# A nanobody against an Ancylostoma SCP-like protein, mutation by mutation

A tryptophan on one of the target's helices was the landmark of this site, which spread over neighbouring strands and loops. The target was an SCP-like protein from Ancylostoma, and the binder a 125-residue nanobody. Every structure here was computed, and every verdict on binding came from a prediction rather than a measurement.

Target sequence: MTDSVRNKFLNMNNEYRSLVALGKAADKLGGFAPRAAKMPKMKYECALEAIAMKHAKKCVYQHSADSTRPGIGENIFRVSIPNFDKTRAAQMASELWFGELKKFGVGQENKFTAKIRNRPKMPIGHYTQMVWDTTRTLGCAVVGCPQAGMTFAVCNYRPAGNYRDRLIYEKGNACSKCPHGSRCEQGLCVY

Starting nanobody: QVQLVESGGGSVQAGGSLRLSCAASGSIFQEFLLGWFRQAPGKEREGVAALFDAGSFTYYADSVKGRFTVSLDNAKNTVYLQMNSLKPEDTALYYCAALMVGPSDDGWTVPTAYWGQGTQVTVSA

A model of the two together, with the target as the first chain:
């Protein structure tokens, strides 16, 4: 991992959080995702990178077991070549994860229900983890996997999002419910 | 299942232009990263340019930015690489590729990269 790859994951996730919080992200199910009242700007956490790296180094394309990461969310991504550029992998992963909103949609209720989660071949959980408003930090890893014929990317998120039947984020005018003592930057609460 | 056929290679003097074509069998461009790779003698194969989601996302190696343009003709199922201001260091065997990408939790039923046979580009000083 290099700072270029770390910053690509962090900056793109925050750019997408800003896009959503400001009401500028198109939703396949109509209009734009609602504005976010208290969307935090995420920070990078090296402890989460270490967890992601341990899993990514296994070079097996699957989620890590929930028991190995209590309270930590996870997004995974691959390219079918073992030596893909790692900064470009971070960019593509972030684009395709967030792109689930425009491609499949969530709807204005903005709730992580079985109705939207269980649609065949329409995954949404990568997007919802990226914009889950109680999630504060991420850490990521990208590895080349020659034997598996892939470049494998893993991001871990703390606190985990994607709780069934919970709001993905609180709706409202951007920053209108940021905590006392925080500032608003591009629609994000900066602690 | 997918066949990729490159054409348009050849010899050109430095500063010249070439346009490579890659005809693909089947409709693969929405689910694949479609791209051009090159391999010079004694070197590893490197990515040159790629597109995804019908050109909504494009990627270029730093060494070719501003000189090369990747594009897609959906009607002809063909990916193009326009190469301008060619330099001797662009001399290589150029491959078209279709790579599987994505965050899908579904297993790829055929977890493969599809490659063409390559077309030679030679740039004289």
């Amino acid at each position: 991992m290099t700072d270029s790859v770390r910053n690509k994951f962090l900056n793109m996730n925050n750019e997408y959080r800003s896009l959503v919080a400001l009401g500028k992200a198109a939703d396949k199910l109509g209009g734009f995702a609602p504005r976010a009242a208290k969307m935090p700007k995420m920070k990078y956490e090296c402890a989460l990178e270490a967890i992601a790296m341990k899993h990514a180094k296994k070079c097996v394309y699957q989620h890590s077991a929930d028991s190995t990461r209590p309270g930590i969310g996870e997004n995974i991504f691959r390219v079918s070549i073992p030596n893909f550029d790692k900064t470009r992998a971070a960019q593509m992963a972030s684009e395709l994860w967030f792109g689930e909103l425009k491609k499949f949609g969530v709807g204005q209720e903005n709730k992580f229900t079985a109705k939207i989660r269980n649609r065949p071949k329409m995954p949404i959980g990568h997007y919802t983890q990226m914009v889950w408003d109680t999630t504060r930090t991420l850490g990521c890893a990208v590895v080349g996997c020659p034997q598996a014929g892939m470049t494998f990317a893993v991001c871990n998120y703390r606190p985990a999002g994607n709780y069934r039947d919970r709001l993905i984020y609180e709706k409202g005018n951007a920053c209108s419910k940021c905590p006392h003592g925080s500032r608003c930057e591009q629609g994000l609460c900066v602690y | 299942q997918v066949q990729l056929v490159e054409s348009g290679g050849g010899s050109v003097q430095a500063g010249g232009s070439l346009r490579l074509s890659c005809a693909a069998s089947g409709s693969i461009f929405q689910e694949f990263l479609l791209g051009w790779f090159r391999q010079a003698p004694g070197k590893e194969r490197e990515g040159v340019a790629a597109l995804f989601d019908a050109g909504s996302f494009t990627y270029y190696a730093d060494s070719v930015k501003g000189r090369f343009t990747v594009s897609l003709d959906n009607a002809k199922n063909t990916v193009y690489l326009q190469m301008n201001s060619l330099k001797p260091e662009d001399t290589a065997l150029y491959y078209c590729a279709a790579l599987m990408v994505g965050p899908s939790d579904d297993g790829w039923t055929v977890p493969t990269a599809y490659w063409g046979q390559g077309t030679q580009v030679t740039v004289s000083a």

Residues are numbered sequentially along each chain, not by an antibody scheme. At the start, the binder's CDR3 paired its backbone with target R78 and S80 and set P103 against that tryptophan, W97. CDR2 lay against the target helix carrying M92, E95 and L96, while framework residues F37 and W115 met target I81.

## Round 1: Y59->R + M100->F

In simulations of the complex, the Y59->R + M100->F variant was predicted to bind less favorably than the starting design. Y59, in CDR2, had rested against target Q91 and M92 and hydrogen-bonded to E95, while M100, in CDR3, had bonded through its backbone to target S80. The variant could not be placed reliably, and the loss could not be assigned to either mutation. The starting sequence remained the working design.

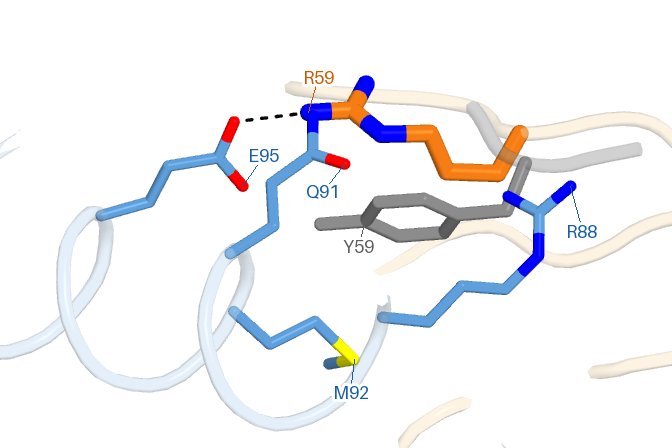
Y59->R beside target R88, Q91, M92 and E95, with the old side chain gray, the new one orange and target residues blue. Here and below, any dashes link polar atoms that lie close in one sampled model; some don't hold up in repeat predictions, and the text doesn't count them.

## Round 2: M100->E

The binder was altered by M100->E, and its predicted grip loosened greatly. Methionine's hydrogen bonds to target S80 had used backbone atoms that glutamate also has, so they did not explain the loss, and no dependable pose emerged. A charge may have been costly so close to the paired backbones. Methionine stayed.

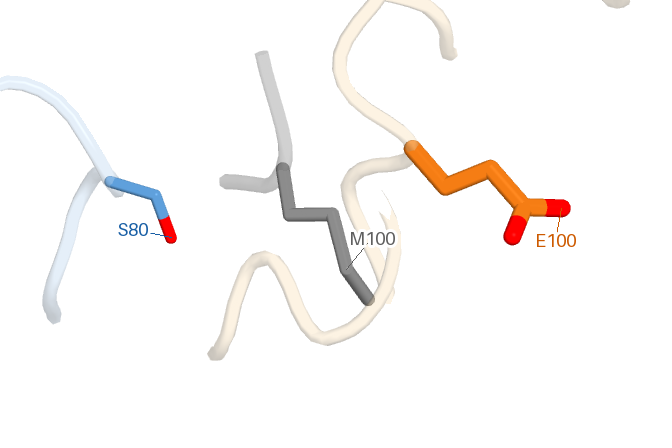
M100->E beside target S80.

## Round 3: P103->I + G107->R

The modelled interaction of the P103->I + G107->R variant benefited, and both CDR3 mutations entered the working design. Isoleucine kept proline's contacts with target L96, W97 and H126, reached F77 and E100, and made backbone hydrogen bonds to Y61 and H126. Binder D106 also gained a backbone bond to target R78.

Unlike proline, isoleucine has a backbone NH and a projecting hydrocarbon branch, which plausibly suited this largely aromatic pocket. Position 107 made no lasting contact before or after, but the two mutations were not tested separately.

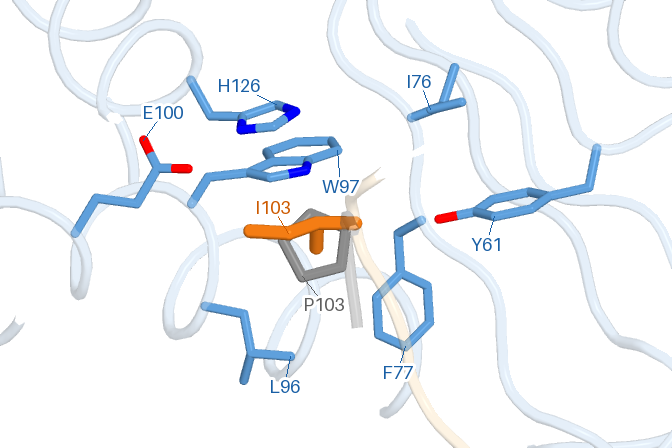
P103->I among target Y61, F77, L96, W97, E100 and H126.

## Round 4: V101->F + I103->V

In simulation, the V101->F + I103->V variant was predicted to bind far less favorably than the working design and was dropped. In CDR3, V101 had sat against target V79 and M92, and I103 had occupied the pocket at target W97. Phenylalanine may have crowded the first spot, or valine underfilled the second, but there was no trustworthy pose to check.

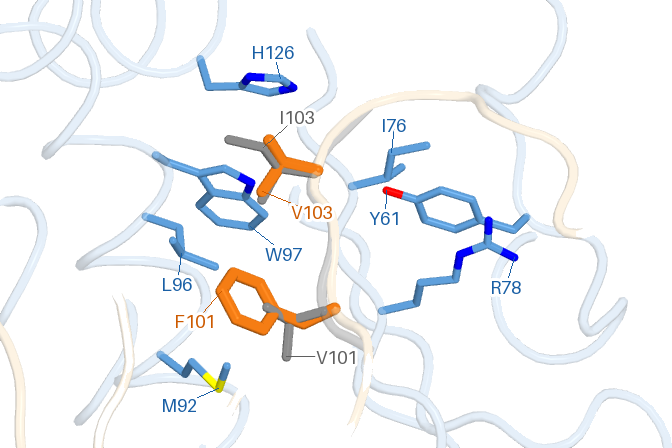
V101->F + I103->V with target Y61, R78, M92, L96, W97 and H126.

## Round 5: G55->L

With G55->L in CDR2, the binder's computed grip stayed about as it was. Glycine had made no regular contact, whereas leucine lay against target M92, E95 and L96. Elsewhere, binder F57 shifted from target E95 to M92, and binder D105 gained a hydrogen bond to target H63. However, binder L33 lost target M92 and binder Y59 lost target Q91. The gains and losses apparently cancelled, and glycine was kept.

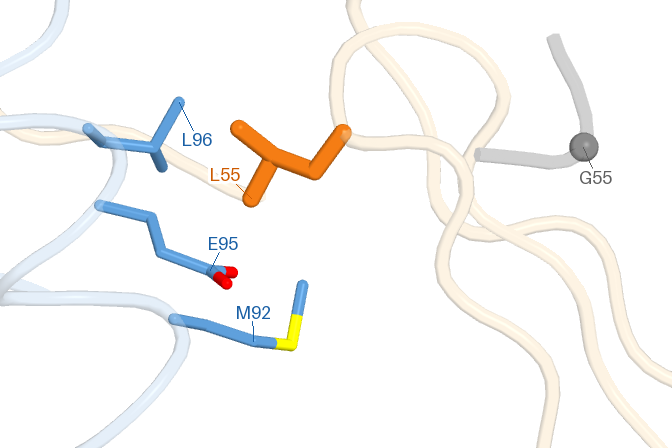
G55->L near target M92, E95 and L96, with the old binder laid onto the new pose.

## Round 6: L33->M + G102->E

With L33->M + G102->E, the predicted interaction was essentially unaffected. Methionine, in CDR1, touched target F84 and M92 just as leucine had. Glutamate, in CDR3, preserved glycine's backbone bonds to target Y61 and R78, leaned on both residues and formed a salt bridge with R78. Binder D106 meanwhile lost its bond to that arginine, which may have offset the gain. Neither mutation was carried forward.

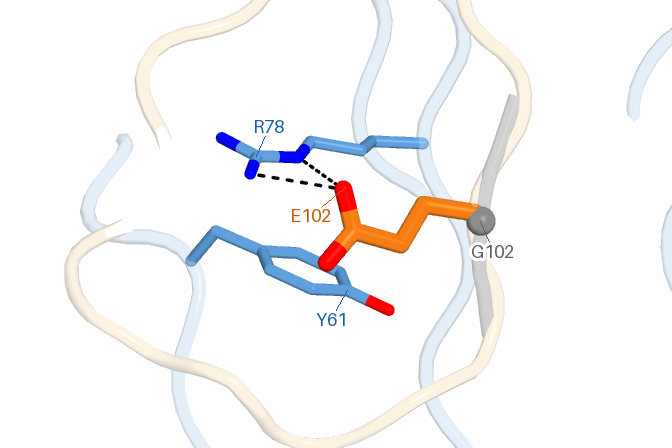
G102->E with target Y61 and R78.

## Round 7: I103->S

In the simulated complex, the I103->S variant had far less favorable predicted binding than the working design. Serine retained only the backbone bond to target Y61 and some contact with H126. The backbone bonds from binder Y60 and D106 to target R88 and R78, respectively, went too. A small polar side chain probably left the hydrophobic pocket unfilled, and isoleucine stayed.

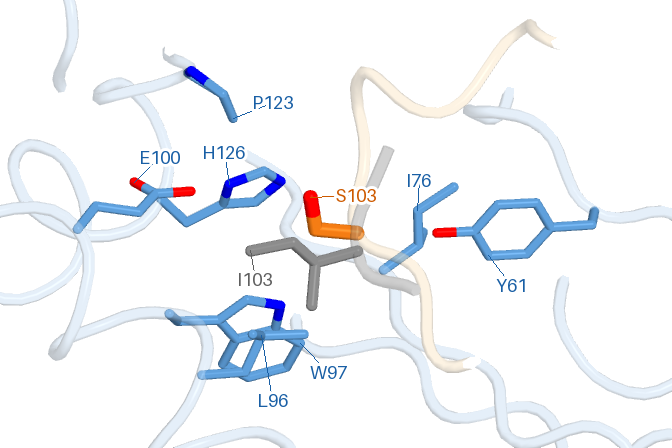
I103->S among target Y61, L96, W97, E100 and H126.

## Round 8: G102->W

Altering the binder by G102->W loosened its predicted hold severely, and the mutation was discarded. Glycine had bonded through its backbone to target Y61 and R78, while the variant found no convincing placement. Since glutamate had been accommodated here, the likelier trouble was the bulk of the indole ring rather than a strict need for glycine.

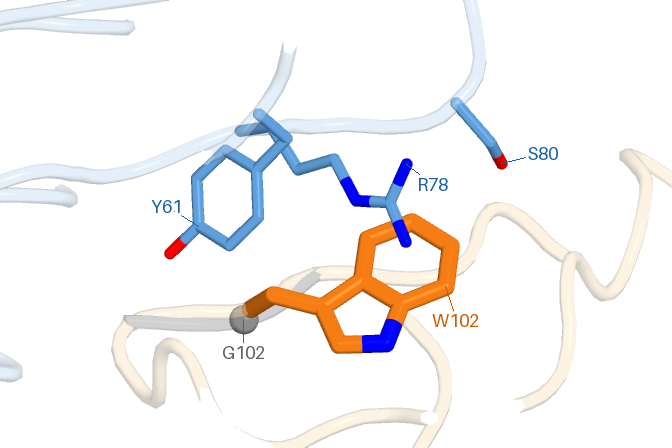
G102->W beside target Y61, R78 and S80.

## Round 9: Y59->R

With Y59->R alone, the computed interaction suffered. Arginine formed a salt bridge with target E95 but gave up tyrosine's packing against Q91, M92 and E95. Binder D105 gained a hydrogen bond to target H63. An exposed charge pair competes with water, and this one seemed worth less than the ring it replaced, so tyrosine remained.

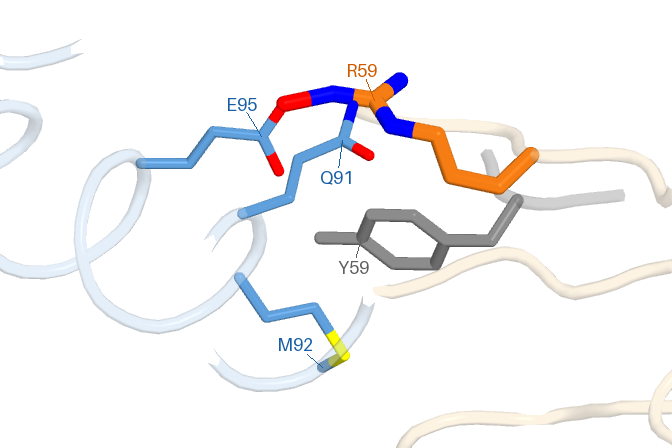
Y59->R with target Q91, M92 and E95.

## Round 10: Y59->V

Simulations predicted that the Y59->V variant would bind less favorably than the working design, and it was set aside. Valine touched target R88 and Q91 but lost M92 and the hydrogen bond to E95, although binder V101 picked up target L96. Together with the arginine result, this suggested that the helix preferred tyrosine's combination of a flat face and a polar tip.

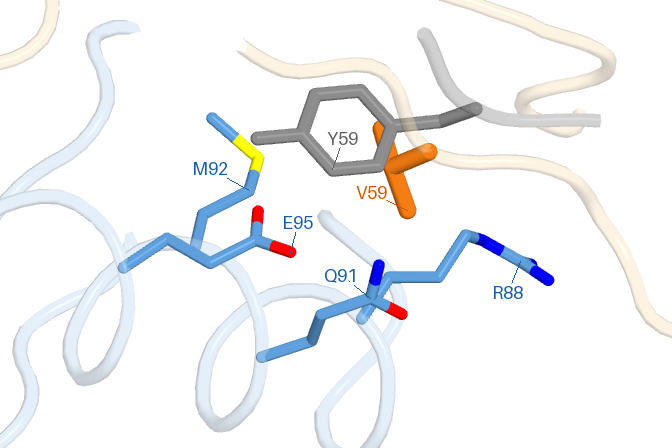
Y59->V with target R88, Q91, M92 and E95.

## Round 11: L33->I

The binder was changed by L33->I, which weakened its modelled grip. Isoleucine met the same target residues as leucine, F84 and M92. Further off, binder V101 gained target L96 and binder D106 lost its bond to target R78. These contacts did not clearly account for the decline. Leucine was retained.

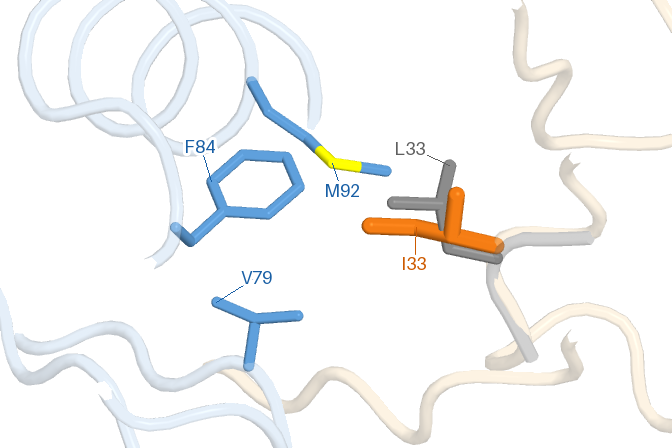
L33->I near target V79, F84 and M92.

## Round 12: I103->L

With I103->L, the predicted interaction suffered badly. Isoleucine had nestled among target F77, L96, W97, E100 and H126, whereas the leucine variant could not be positioned with any certainty. The two side chains match in size but branch at different carbons, so the pocket appeared to select for shape as well as hydrophobicity. The working design stood.

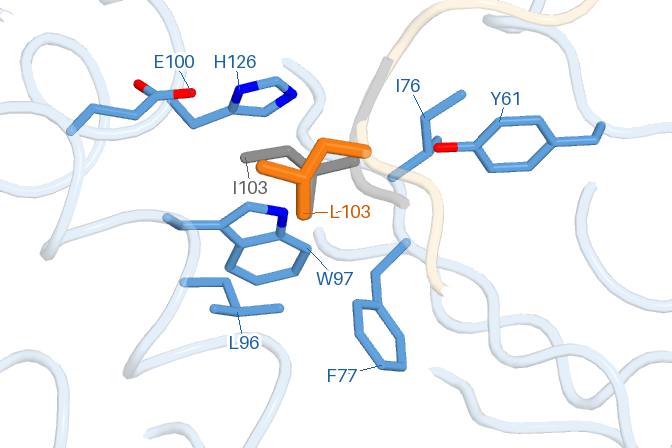
I103->L among target Y61, F77, L96, W97, E100 and H126.

## Round 13: F57->Y + L99->Y

From the simulations, the F57->Y + L99->Y variant was expected to bind much less favorably, and neither mutation was kept. F57, in CDR2, had lain on target E95, and L99, in CDR3, against target V79 and I81. A larger ring with a hydroxyl might have fitted that aliphatic patch poorly, but with two mutations and no reliable pose the cause stayed open.

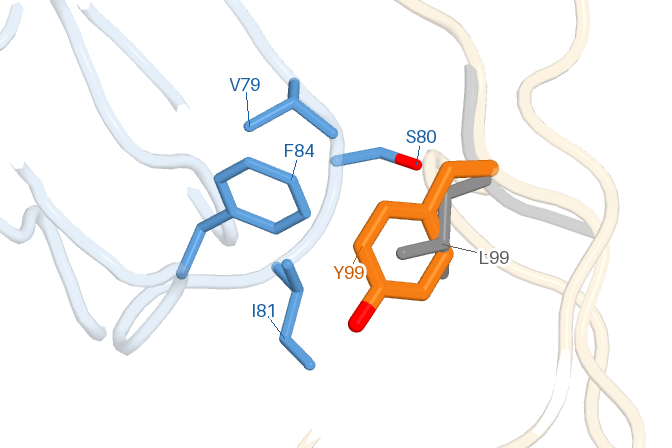
L99->Y near target V79, S80, I81 and F84, with the variant laid onto the earlier design's pose.

## Round 14: L99->Y + I103->L

With L99->Y + I103->L, the binder's expected hold loosened sharply, and the pair was dropped. The mutations replaced the partners of both the target's V79 and I81 patch and its W97 pocket, and no credible pose resulted. I103->L had already caused a large loss alone, so this round said little about tyrosine except that it offered no rescue.

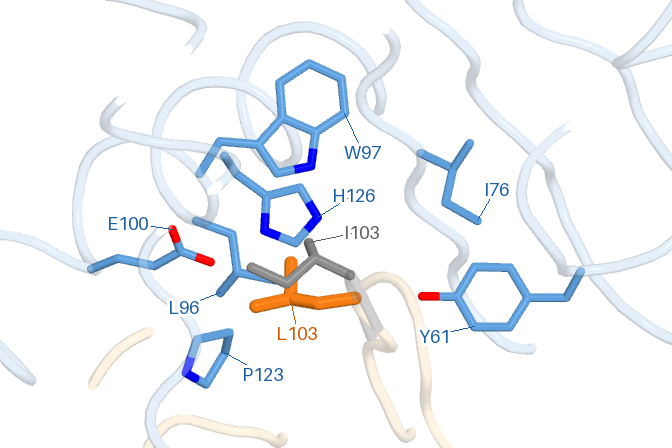
I103->L with target Y61, L96, W97, E100, P123 and H126.

## Round 15: P111->L

The modelled interaction of the P111->L variant benefited, and the mutation joined the working design. This CDR3 proline had made no persistent contact, but leucine reached target R78, S80 and M150. It probably helped by adding nonpolar cover beside the paired backbones, since methionine and the hydrocarbon stem of arginine both suit leucine. Removing proline may also have let the loop adjust.

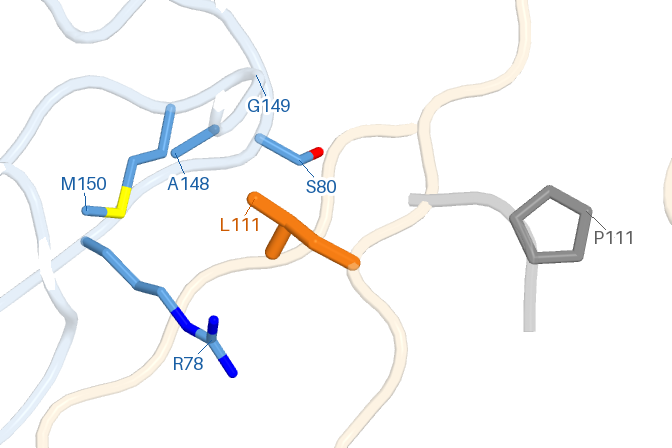
P111->L near target R78, S80 and M150, with the old binder laid onto the new pose.

## Round 16: A113->Y

In simulations of the complex, the A113->Y variant was predicted to bind far less favorably than the new working design. The small CDR3 alanine had been tucked against target S80, which also hydrogen-bonded to the binder's backbone. Tyrosine may have been too large there, though no firm pose was available to show it. Alanine stayed.

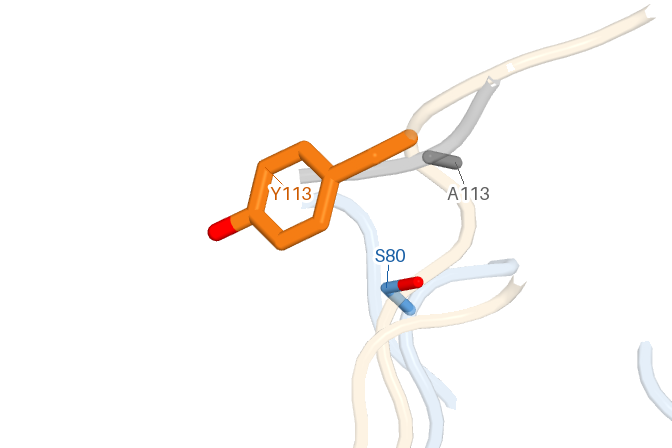
A113->Y beside target S80, with the variant laid onto the earlier design's pose.

## Round 17: W108->T

The binder was altered by W108->T in CDR3, and its predicted grip tightened, so the mutation was kept. W108 had lain against target R78 and S80 in the starting design, but by now it had no consistent contact, and threonine made none either. The contacts therefore did not explain the gain, and an effect on loop shape was only a possibility.

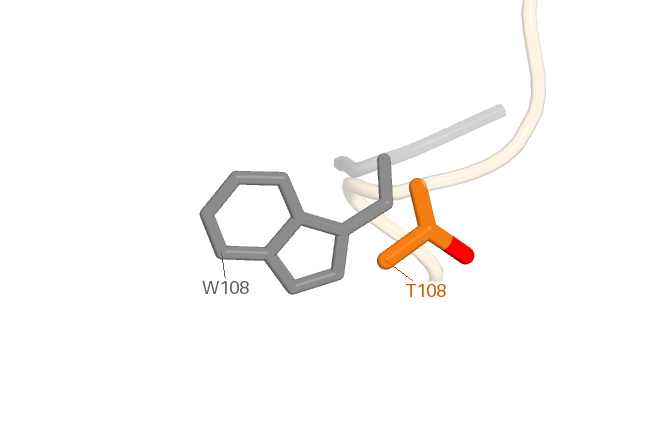
W108->T, with no target residue close enough to be drawn.

## The design with P103->I + G107->R + W108->T + P111->L

The best design overall carried these four CDR3 mutations. It was predicted to bind far better than the start, with a confidently modelled interface.

Final nanobody: QVQLVESGGGSVQAGGSLRLSCAASGSIFQEFLLGWFRQAPGKEREGVAALFDAGSFTYYADSVKGRFTVSLDNAKNTVYLQMNSLKPEDTALYYCAALMVGISDDRTTVLTAYWGQGTQVTVSA

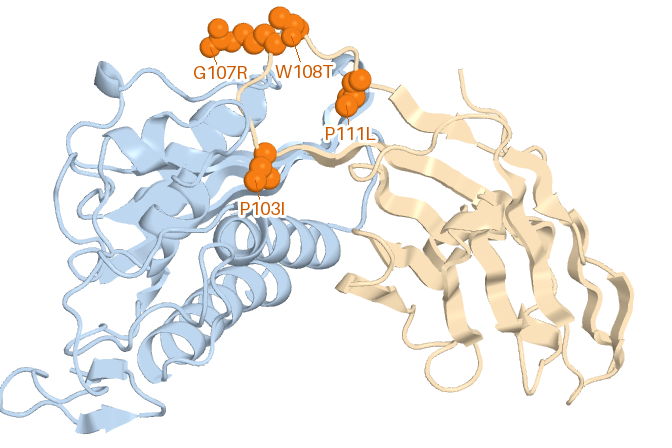
The whole final complex, with the target pale blue, the binder pale orange and the side chains that differ from the start as orange spheres.

The predictions favored a CDR3 whose backbone bonded to target Y61, R78 and S80, with aliphatic side chains arranged around it. These were isoleucine at 103 in the target's W97 pocket, leucine at 111 against target R78 and M150, and the original L99 and V101 over target V79. Threonine was preferred to tryptophan at binder 108. Binder R107 ended up hydrogen-bonded to target Q62, though its own contribution was never isolated. Outside CDR3, the models favored keeping L33 against target F84 and M92, and tyrosine at 59, although that ring finally rested on target R88 instead of its earlier partners.

They disfavored serine and even leucine at binder 103, large aromatics at 102 and 113, glutamate at 100, isoleucine at 33, and arginine or valine at 59. Aromatics at 99 and 101 were suspect, but were tried only alongside other mutations. Variants with new salt bridges brought no predicted gain, and this target seemed chiefly to want closely fitting nonpolar side chains around an undisturbed backbone pairing.